Interviewer: The target is a bacterial Roadblock/LAMTOR2 domain-containing protein, with this sequence: MSDVVSATLSRLSRVPGVRSALIVDAEAGVPVASELGEGTSGEAVAALTASLFQRTERAARDAALGELGLLQLETDEGYVVVAGGRPLLVVVIADRDAQLGLIRLETDRAVEALR

The starting minibinder is: MSEEEEEEEEYFIKVYLEFRRGDDWEASIGPIYVKGNGPDLYEKILEKILKAIEEMKKEVEELEELEEEE

Here is the predicted structure of the unmutated complex.
Amino acid sequence: MSDVVSATLSRLSRVPGVRSALIVDAEAGVPVASELGEGTSGEAVAALTASLFQRTERAARDAALGELGLLQLETDEGYVVVAGGRPLLVVVIADRDAQLGLIRLETDRAVEALR
Amino acid sequence: MSEEEEEEEEYFIKVYLEFRRGDDWEASIGPIYVKGNGPDLYEKILEKILKAIEEMKKEVEELEELEEEE
Repeated sequence: MSDVVSATLSRLSRVPGVRSALIVDAEAGVPVASELGEGTSGEAVAALTASLFQRTERAARDAALGELGLLQLETDEGYVVVAGGRPLLVVVIADRDAQLGLIRLETDRAVEALR
Repeated sequence: MSEEEEEEEEYFIKVYLEFRRGDDWEASIGPIYVKGNGPDLYEKILEKILKAIEEMKKEVEELEELEEEE
């Protein structure tokens, strides 16, 4: 389990344009593991992304839209991609110039590996 | 006496959501446009997400009703 977590995190961190990557306990909203770039608070990111994902997931279920699999934020500075579910979330923070398609693919692989 | 308003920076965020129900159905919402100030940004994002989900729910329900008229 921890070897899979470490390997997954390392792979995500090597994707071009990724500034930070985290594996987050979805229920507790805390990092299980992370590779953080300069200026990133892992604790704050984990709490905020888990909270947002959980509340969105609950609303999607209540609306019978199915399971939330991905929540993505896009700003002028870059992207935050949150994916997974229980028990773990994968969080990737990337530059504006990153290849979002590759990030999405690798994030999906990470989610599958951590099941 | 005036208070210094430190926070006047507005953030513009696009939000995208993806859902799946079984093998045959998937949905996405986005972009959801969010504009907010730092202290309120999280709550603004959530508010817009919840509204977008409710709107999609209504659209899906209306389509299902039309399909059953036959």

Designer: Every structure and binding outcome here is predicted by a model, not measured.

Interviewer: What happens when the binder takes I13R, E18M and R20N?

Designer: Computed binding goes down. All three sit on the binder's first strand, which pairs with a target strand. Their backbone hydrogen bonds survive, and R13 still lies against target L73 and T75, but uncharged M18 loses the salt bridge to target R104. That loss may matter, as may placing a charge beside a leucine. The start remains the baseline.

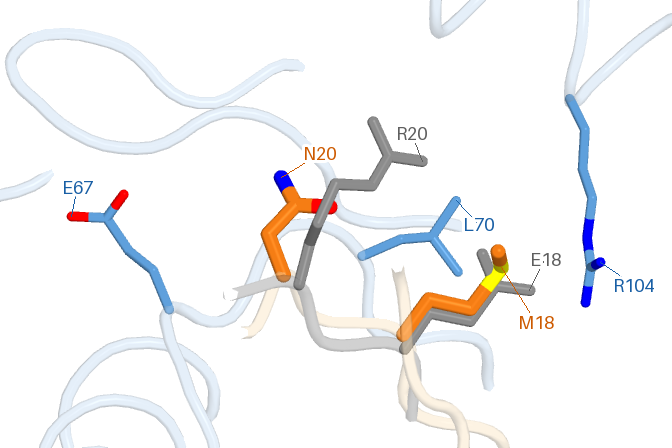
E18M and R20N, with old side chains in gray, new ones in orange, and target E67, L70 and R104 in blue. In every panel, a dashed line is a polar contact in that particular model; the discussion ignores those that don't recur across predictions.

Interviewer: How about F12N, W25R and A27I?

Designer: They are predicted to be neutral, so the baseline stays. Binder position 12 only grazes the target either way. On the second strand, R25 gives up the tryptophan's contact with target L65, while I27 just begins to reach that leucine.

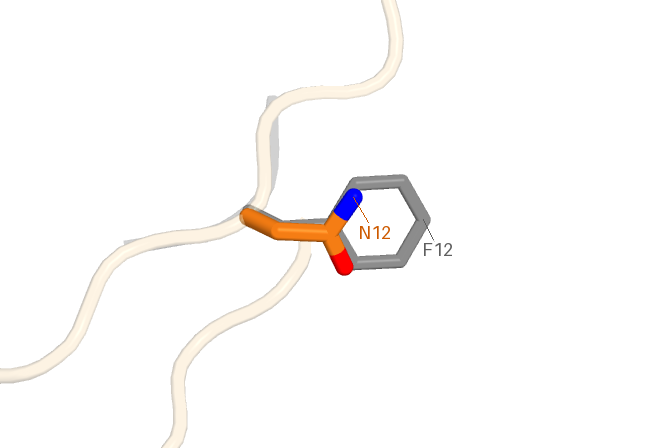
F12N, with no target residue near enough to be drawn.

Interviewer: And Y16W, F19A and E43N?

Designer: Computed binding is about unchanged, and none is kept. Binder F19 touches target A60, L65, E67 and L68, whereas the small alanine retains only L65. W16 extends across target E74 as well as Q72, which might compensate. N43 makes no lasting contact.

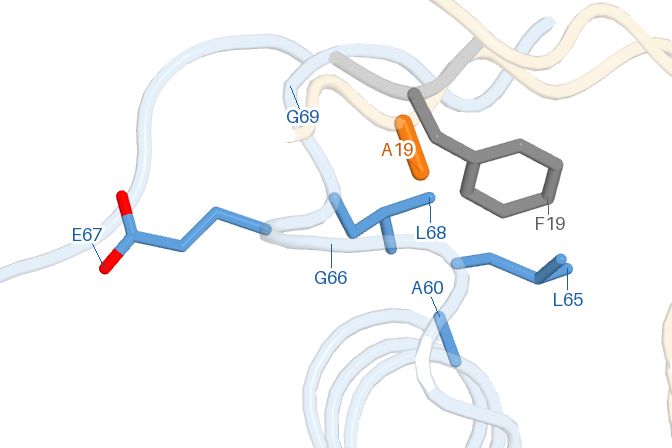
F19A beside target A60 and the stretch from L65 to G69.

Interviewer: What do R20K, Y42E and I49L do?

Designer: They are predicted to weaken binding and are dropped. On the binder helix, E42 keeps a hydrogen bond to target S51 and gains a salt bridge to target R55, but loses the tyrosine's bond to the backbone of target L52. Binder positions 46 and 49 also lose contact with L52, while K20 preserves the strand pairing. Added charge pairing may be a poor trade for covering that leucine.

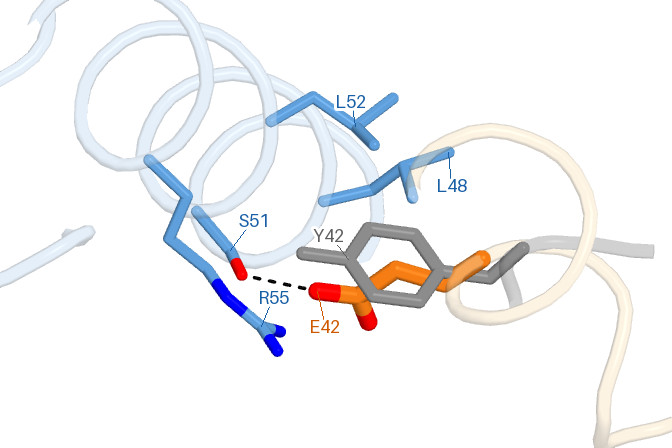
Y42E with target L48, S51, L52 and R55.

Interviewer: How does a design with F12N, V15I, F19I and E70Q fare?

Designer: It is more likely to bind, by the model, and becomes the baseline. I19 stays against target A60 and L65, trading E67 and L68 for G66, and binder E43 gains a salt bridge to target R55. N12 and I15 touch only lightly, and Q70 has no stable contact. A branched hydrophobic residue may suit the site beside the target loop, but no single change can be credited.

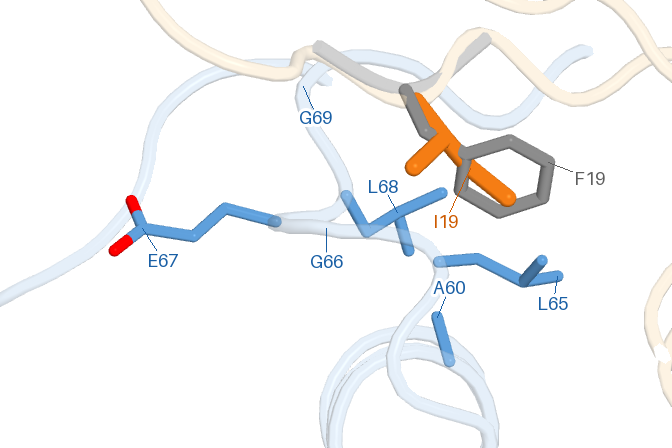
F19I among target A60, L65, G66, E67 and L68.

Interviewer: From that baseline, what about Y16K, E18D and K57I?

Designer: Computed binding falls sharply, so they are discarded. K16 keeps its backbone bond to target Q72 but loses the packing the ring supplied. D18 still pairs with target R104, and I57 adds contact with target L65. However, binder I19 and I53 both come away from target A60, suggesting a less snug fit beyond the changed residues.

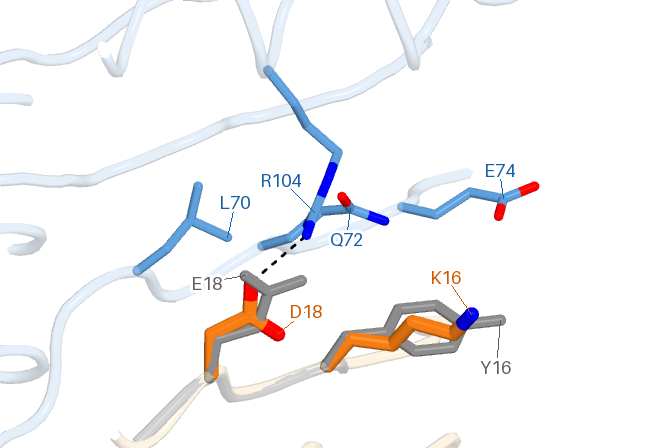
E18D and Y16K with target L70, Q72, E74 and R104.

Interviewer: What follows from R21F, I49Y and V60M?

Designer: The set is computed to be strongly unfavorable, and the baseline holds. F21 cannot make the arginine's hydrogen bonds to the backbone of target A64 and L65. Y49 reaches target L71, while binder E18 loses its backbone bond to target G69 and packing along the strand thins. The bulky tyrosine may be crowding the paired strands. M60 only brushes the target.

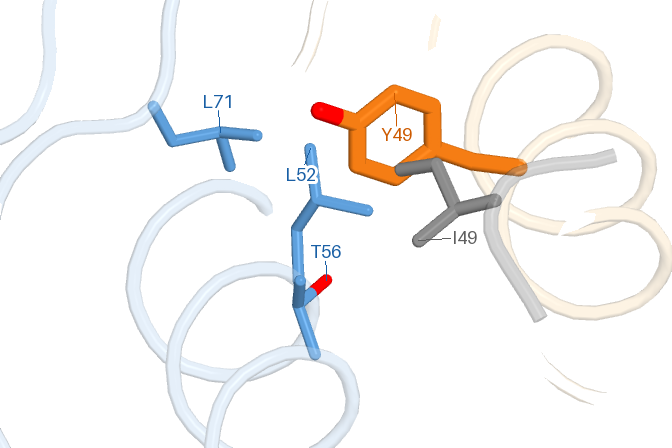
I49Y with target L52, T56 and L71.

Interviewer: And I13V, G38P, E43D and K57R?

Designer: By the model, this design is about as likely to bind as the baseline, which stays. V13 still covers target L73 and T75, R57 still meets target A63, and P38 is in a loop without target contact. The shorter D43 loses the salt bridge to target R55, so that bridge appears dispensable.

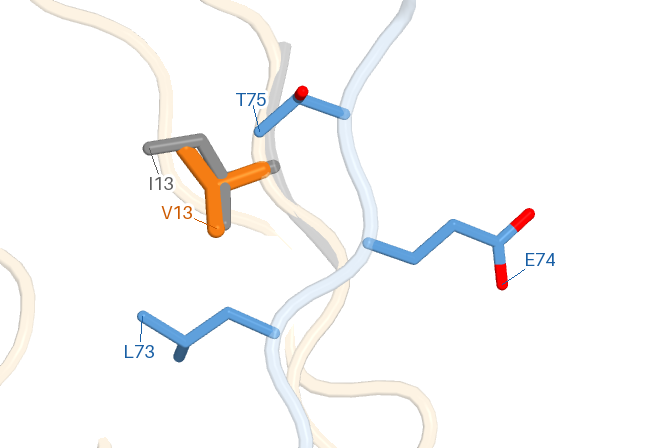
I13V beside target L73, E74 and T75.

Interviewer: What about N12Y, Y16F, R21Q and I53A?

Designer: They are predicted to be highly deleterious and are not carried forward. A53 hardly reaches the target helix where isoleucine rested on A59 and A60, and binder I49 loses target L52. Q21 bonds to the target backbone at L65 but no longer at A64. F16 and Y12 keep their predecessors' contacts, so positions 53 and 21 are the likelier causes.

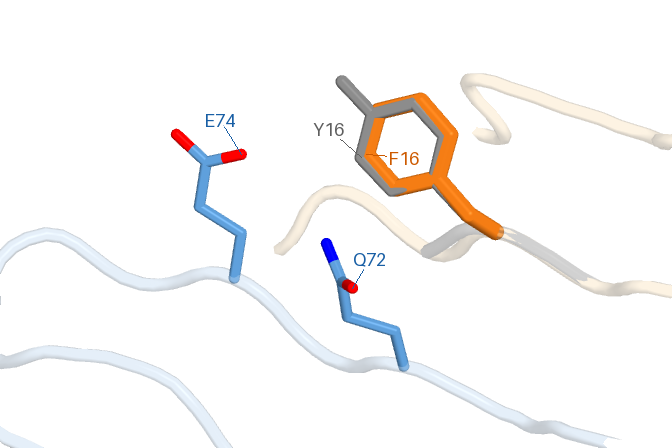
Y16F with target Q72 and E74.

Interviewer: How do S2T, D23N, D24G and M56A compare?

Designer: Computed binding holds about level, leaving the baseline in place. The first three have no persistent target contact before or after. A56 loses most of the methionine's contact with target L65, which suggests that this helix position contributes little.

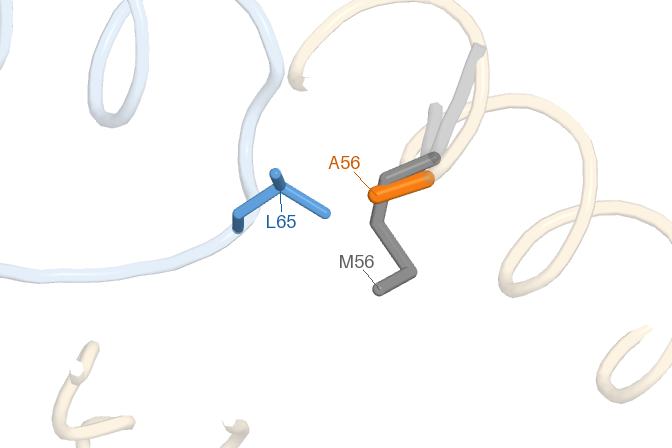
M56A beside target L65.

Interviewer: What is the result of Y16Q, R20W and Y42W?

Designer: This design is less likely to bind, by the model, and is set aside. Q16 and W20 keep their backbone bonds, but Q16 stops packing against target Q72. W42 reaches target L73 yet loses the hydrogen bonds to target S51 and the L52 backbone. More hydrophobic surface may not make up for the tyrosine hydroxyl.

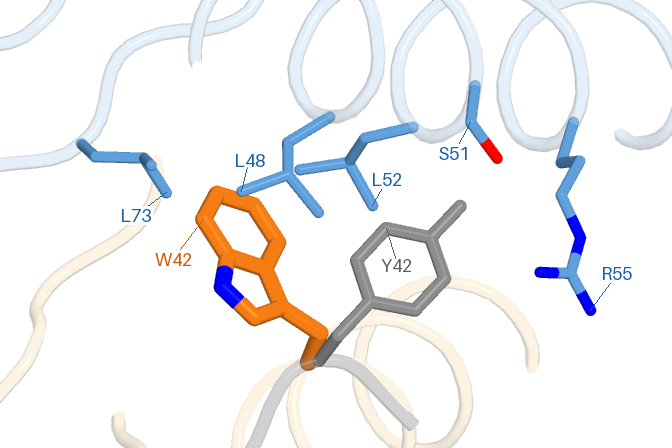
Y42W with target L48, S51, L52, R55 and L73.

Interviewer: And L17I, R20K, L46N and I49E?

Designer: Together they are computed to be unfavorable, so none is kept. I17 retains target T56 but loses L68 and L71. N46 and E49 both let go of target L52, although E49 hydrogen-bonds to T56. K20 keeps its backbone bond. Polar side chains probably suit this leucine-rich face poorly, and a buried carboxylate is generally costly.

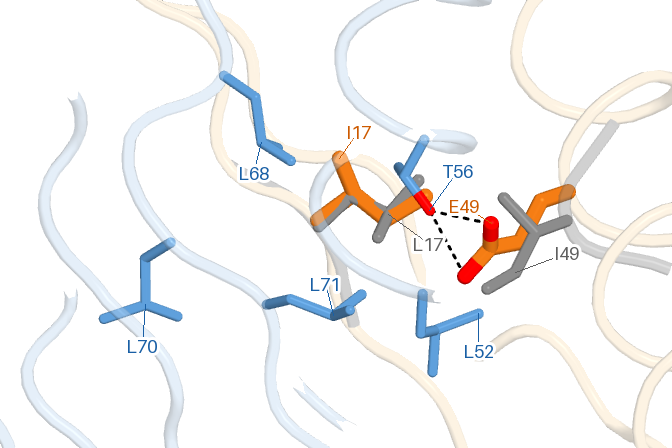
L17I and I49E with target L52, T56, L68, L70 and L71.

Interviewer: What happens with L17P, I19V, I49V and K57R?

Designer: Binding is predicted to weaken, and the baseline is unchanged. P17 loses target L68, V19 shifts from target A60, L65 and G66 to E67 and L68, and V49 no longer reaches target L52. R57 keeps the lysine's contact. The smaller side chains seem to leave the hydrophobic center underfilled.

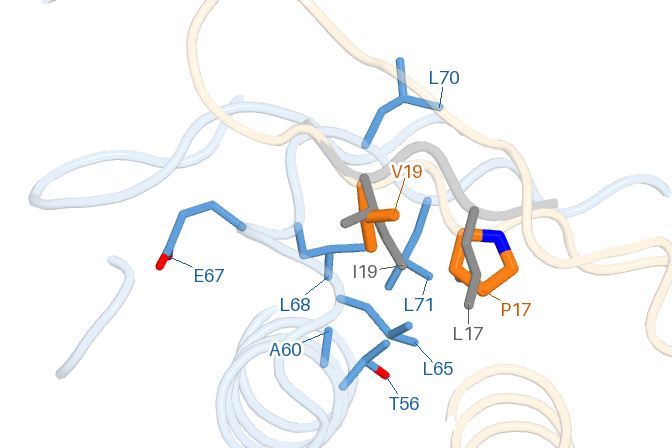
I19V and L17P with target T56, A60, L65, E67, L68 and L71.

Interviewer: How about I13L, E18P and I45F?

Designer: Computed binding drops steeply, and these are dropped too. P18 loses the backbone bonds to target G69 and L70 and the salt bridge to target R104. Proline has no amide hydrogen to donate, so broken strand pairing is a plausible cause. The other changes may contribute: F45 moves from target L52 to L73, and L13 exchanges target T75 for L71.

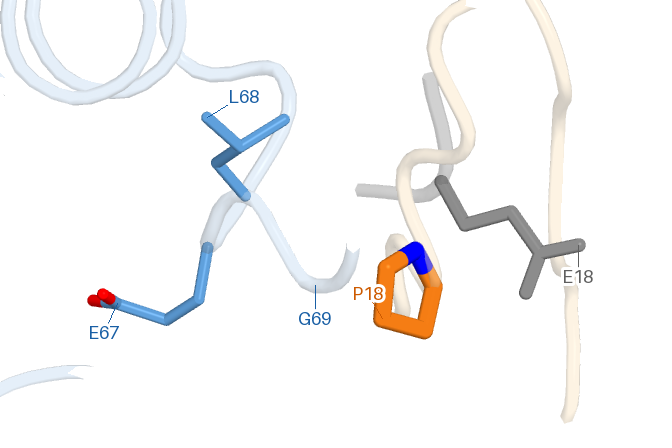
E18P, with the old binder laid onto the new pose, near target E67, L68 and G69.

Interviewer: What do G22P, W25R and A27I give?

Designer: They are predicted to strengthen binding, and this design becomes the baseline. I27 now rests against target L65, binder I19 gains target L68, and R25 makes no stable contact. P22 lightly touches target L65 and G66 and may stiffen the loop between the binder's strands. W25R and A27I were part of a neutral design earlier, so the benefit could depend on the proline or on changes acquired since, such as F19I.

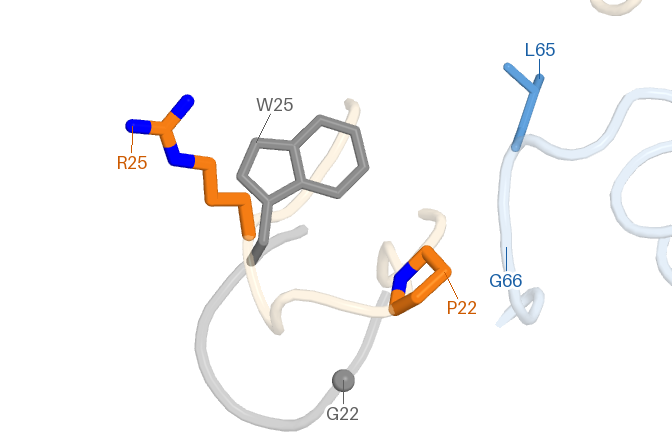
G22P and W25R, with the old binder laid onto the new pose, near target L65 and G66.

Interviewer: And I13V, R21H, D24G and E43D?

Designer: The predicted effect is neutral, so the baseline stands. V13 keeps its contacts, G24 has none, and D43 again loses target R55. H21 stays against target L65 without the arginine's hydrogen bonds, which cautions against blaming those bonds alone for the earlier drops. Binder I15 gains contact with target L73, perhaps offsetting the losses.

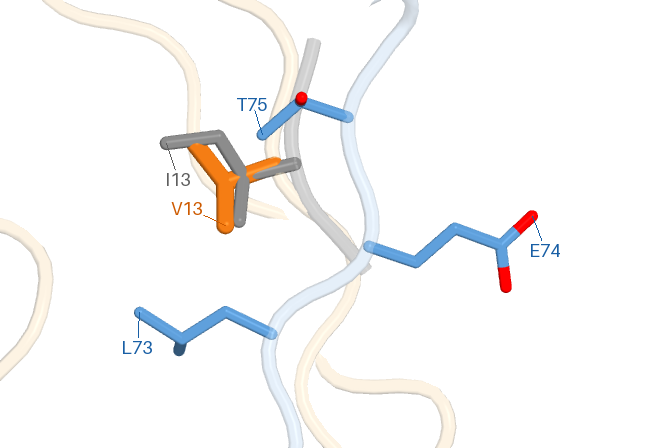
I13V against target L73, E74 and T75.

Interviewer: Which design is best overall?

Designer: The one carrying F12N, V15I, F19I, G22P, W25R, A27I and E70Q. By the model it is far more likely to bind than the start, and its interface is predicted with confidence. Its sequence is: MSEEEEEEEEYNIKIYLEIRRPDDREISIGPIYVKGNGPDLYEKILEKILKAIEEMKKEVEELEELEEEQ

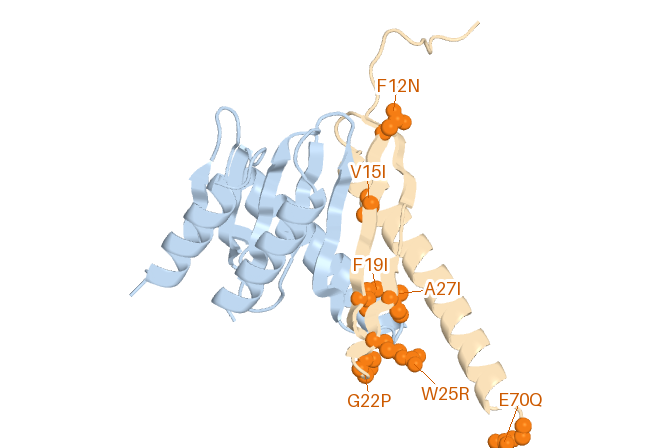
The whole final complex, with the target in pale blue, the binder in pale orange, and side chains that differ from the start as orange spheres.

Interviewer: What does this target want from a binder?

Designer: The predictions favor a binder strand paired with the target from E67 to E74, through the backbones of binder positions 14, 16, 18 and 20. Side-chain preferences are inferences, because the changes come in groups. They point to an aromatic residue at 16 over target Q72, leucine at 17 against target T56, L68 and L71, and glutamate at 18 facing target R104. The best design also sets isoleucines 19 and 27 against target L65, with proline at 22 in the connecting loop.

On the binder helix, the predictions favor tyrosine at 42 for its hydrogen bonds, aliphatic side chains at 45, 46 and 49 around target L52, and isoleucine at 53 against target A59 and A60. Binder positions 24, 43 and 56 look tolerant, as does valine at 13.

They disfavor designs with proline within the pairing strand, polar residues at 46 and 49, a bulky ring at 49, or alanine at 53. A new salt bridge or hydrogen bond does not appear to repay uncovering target L52.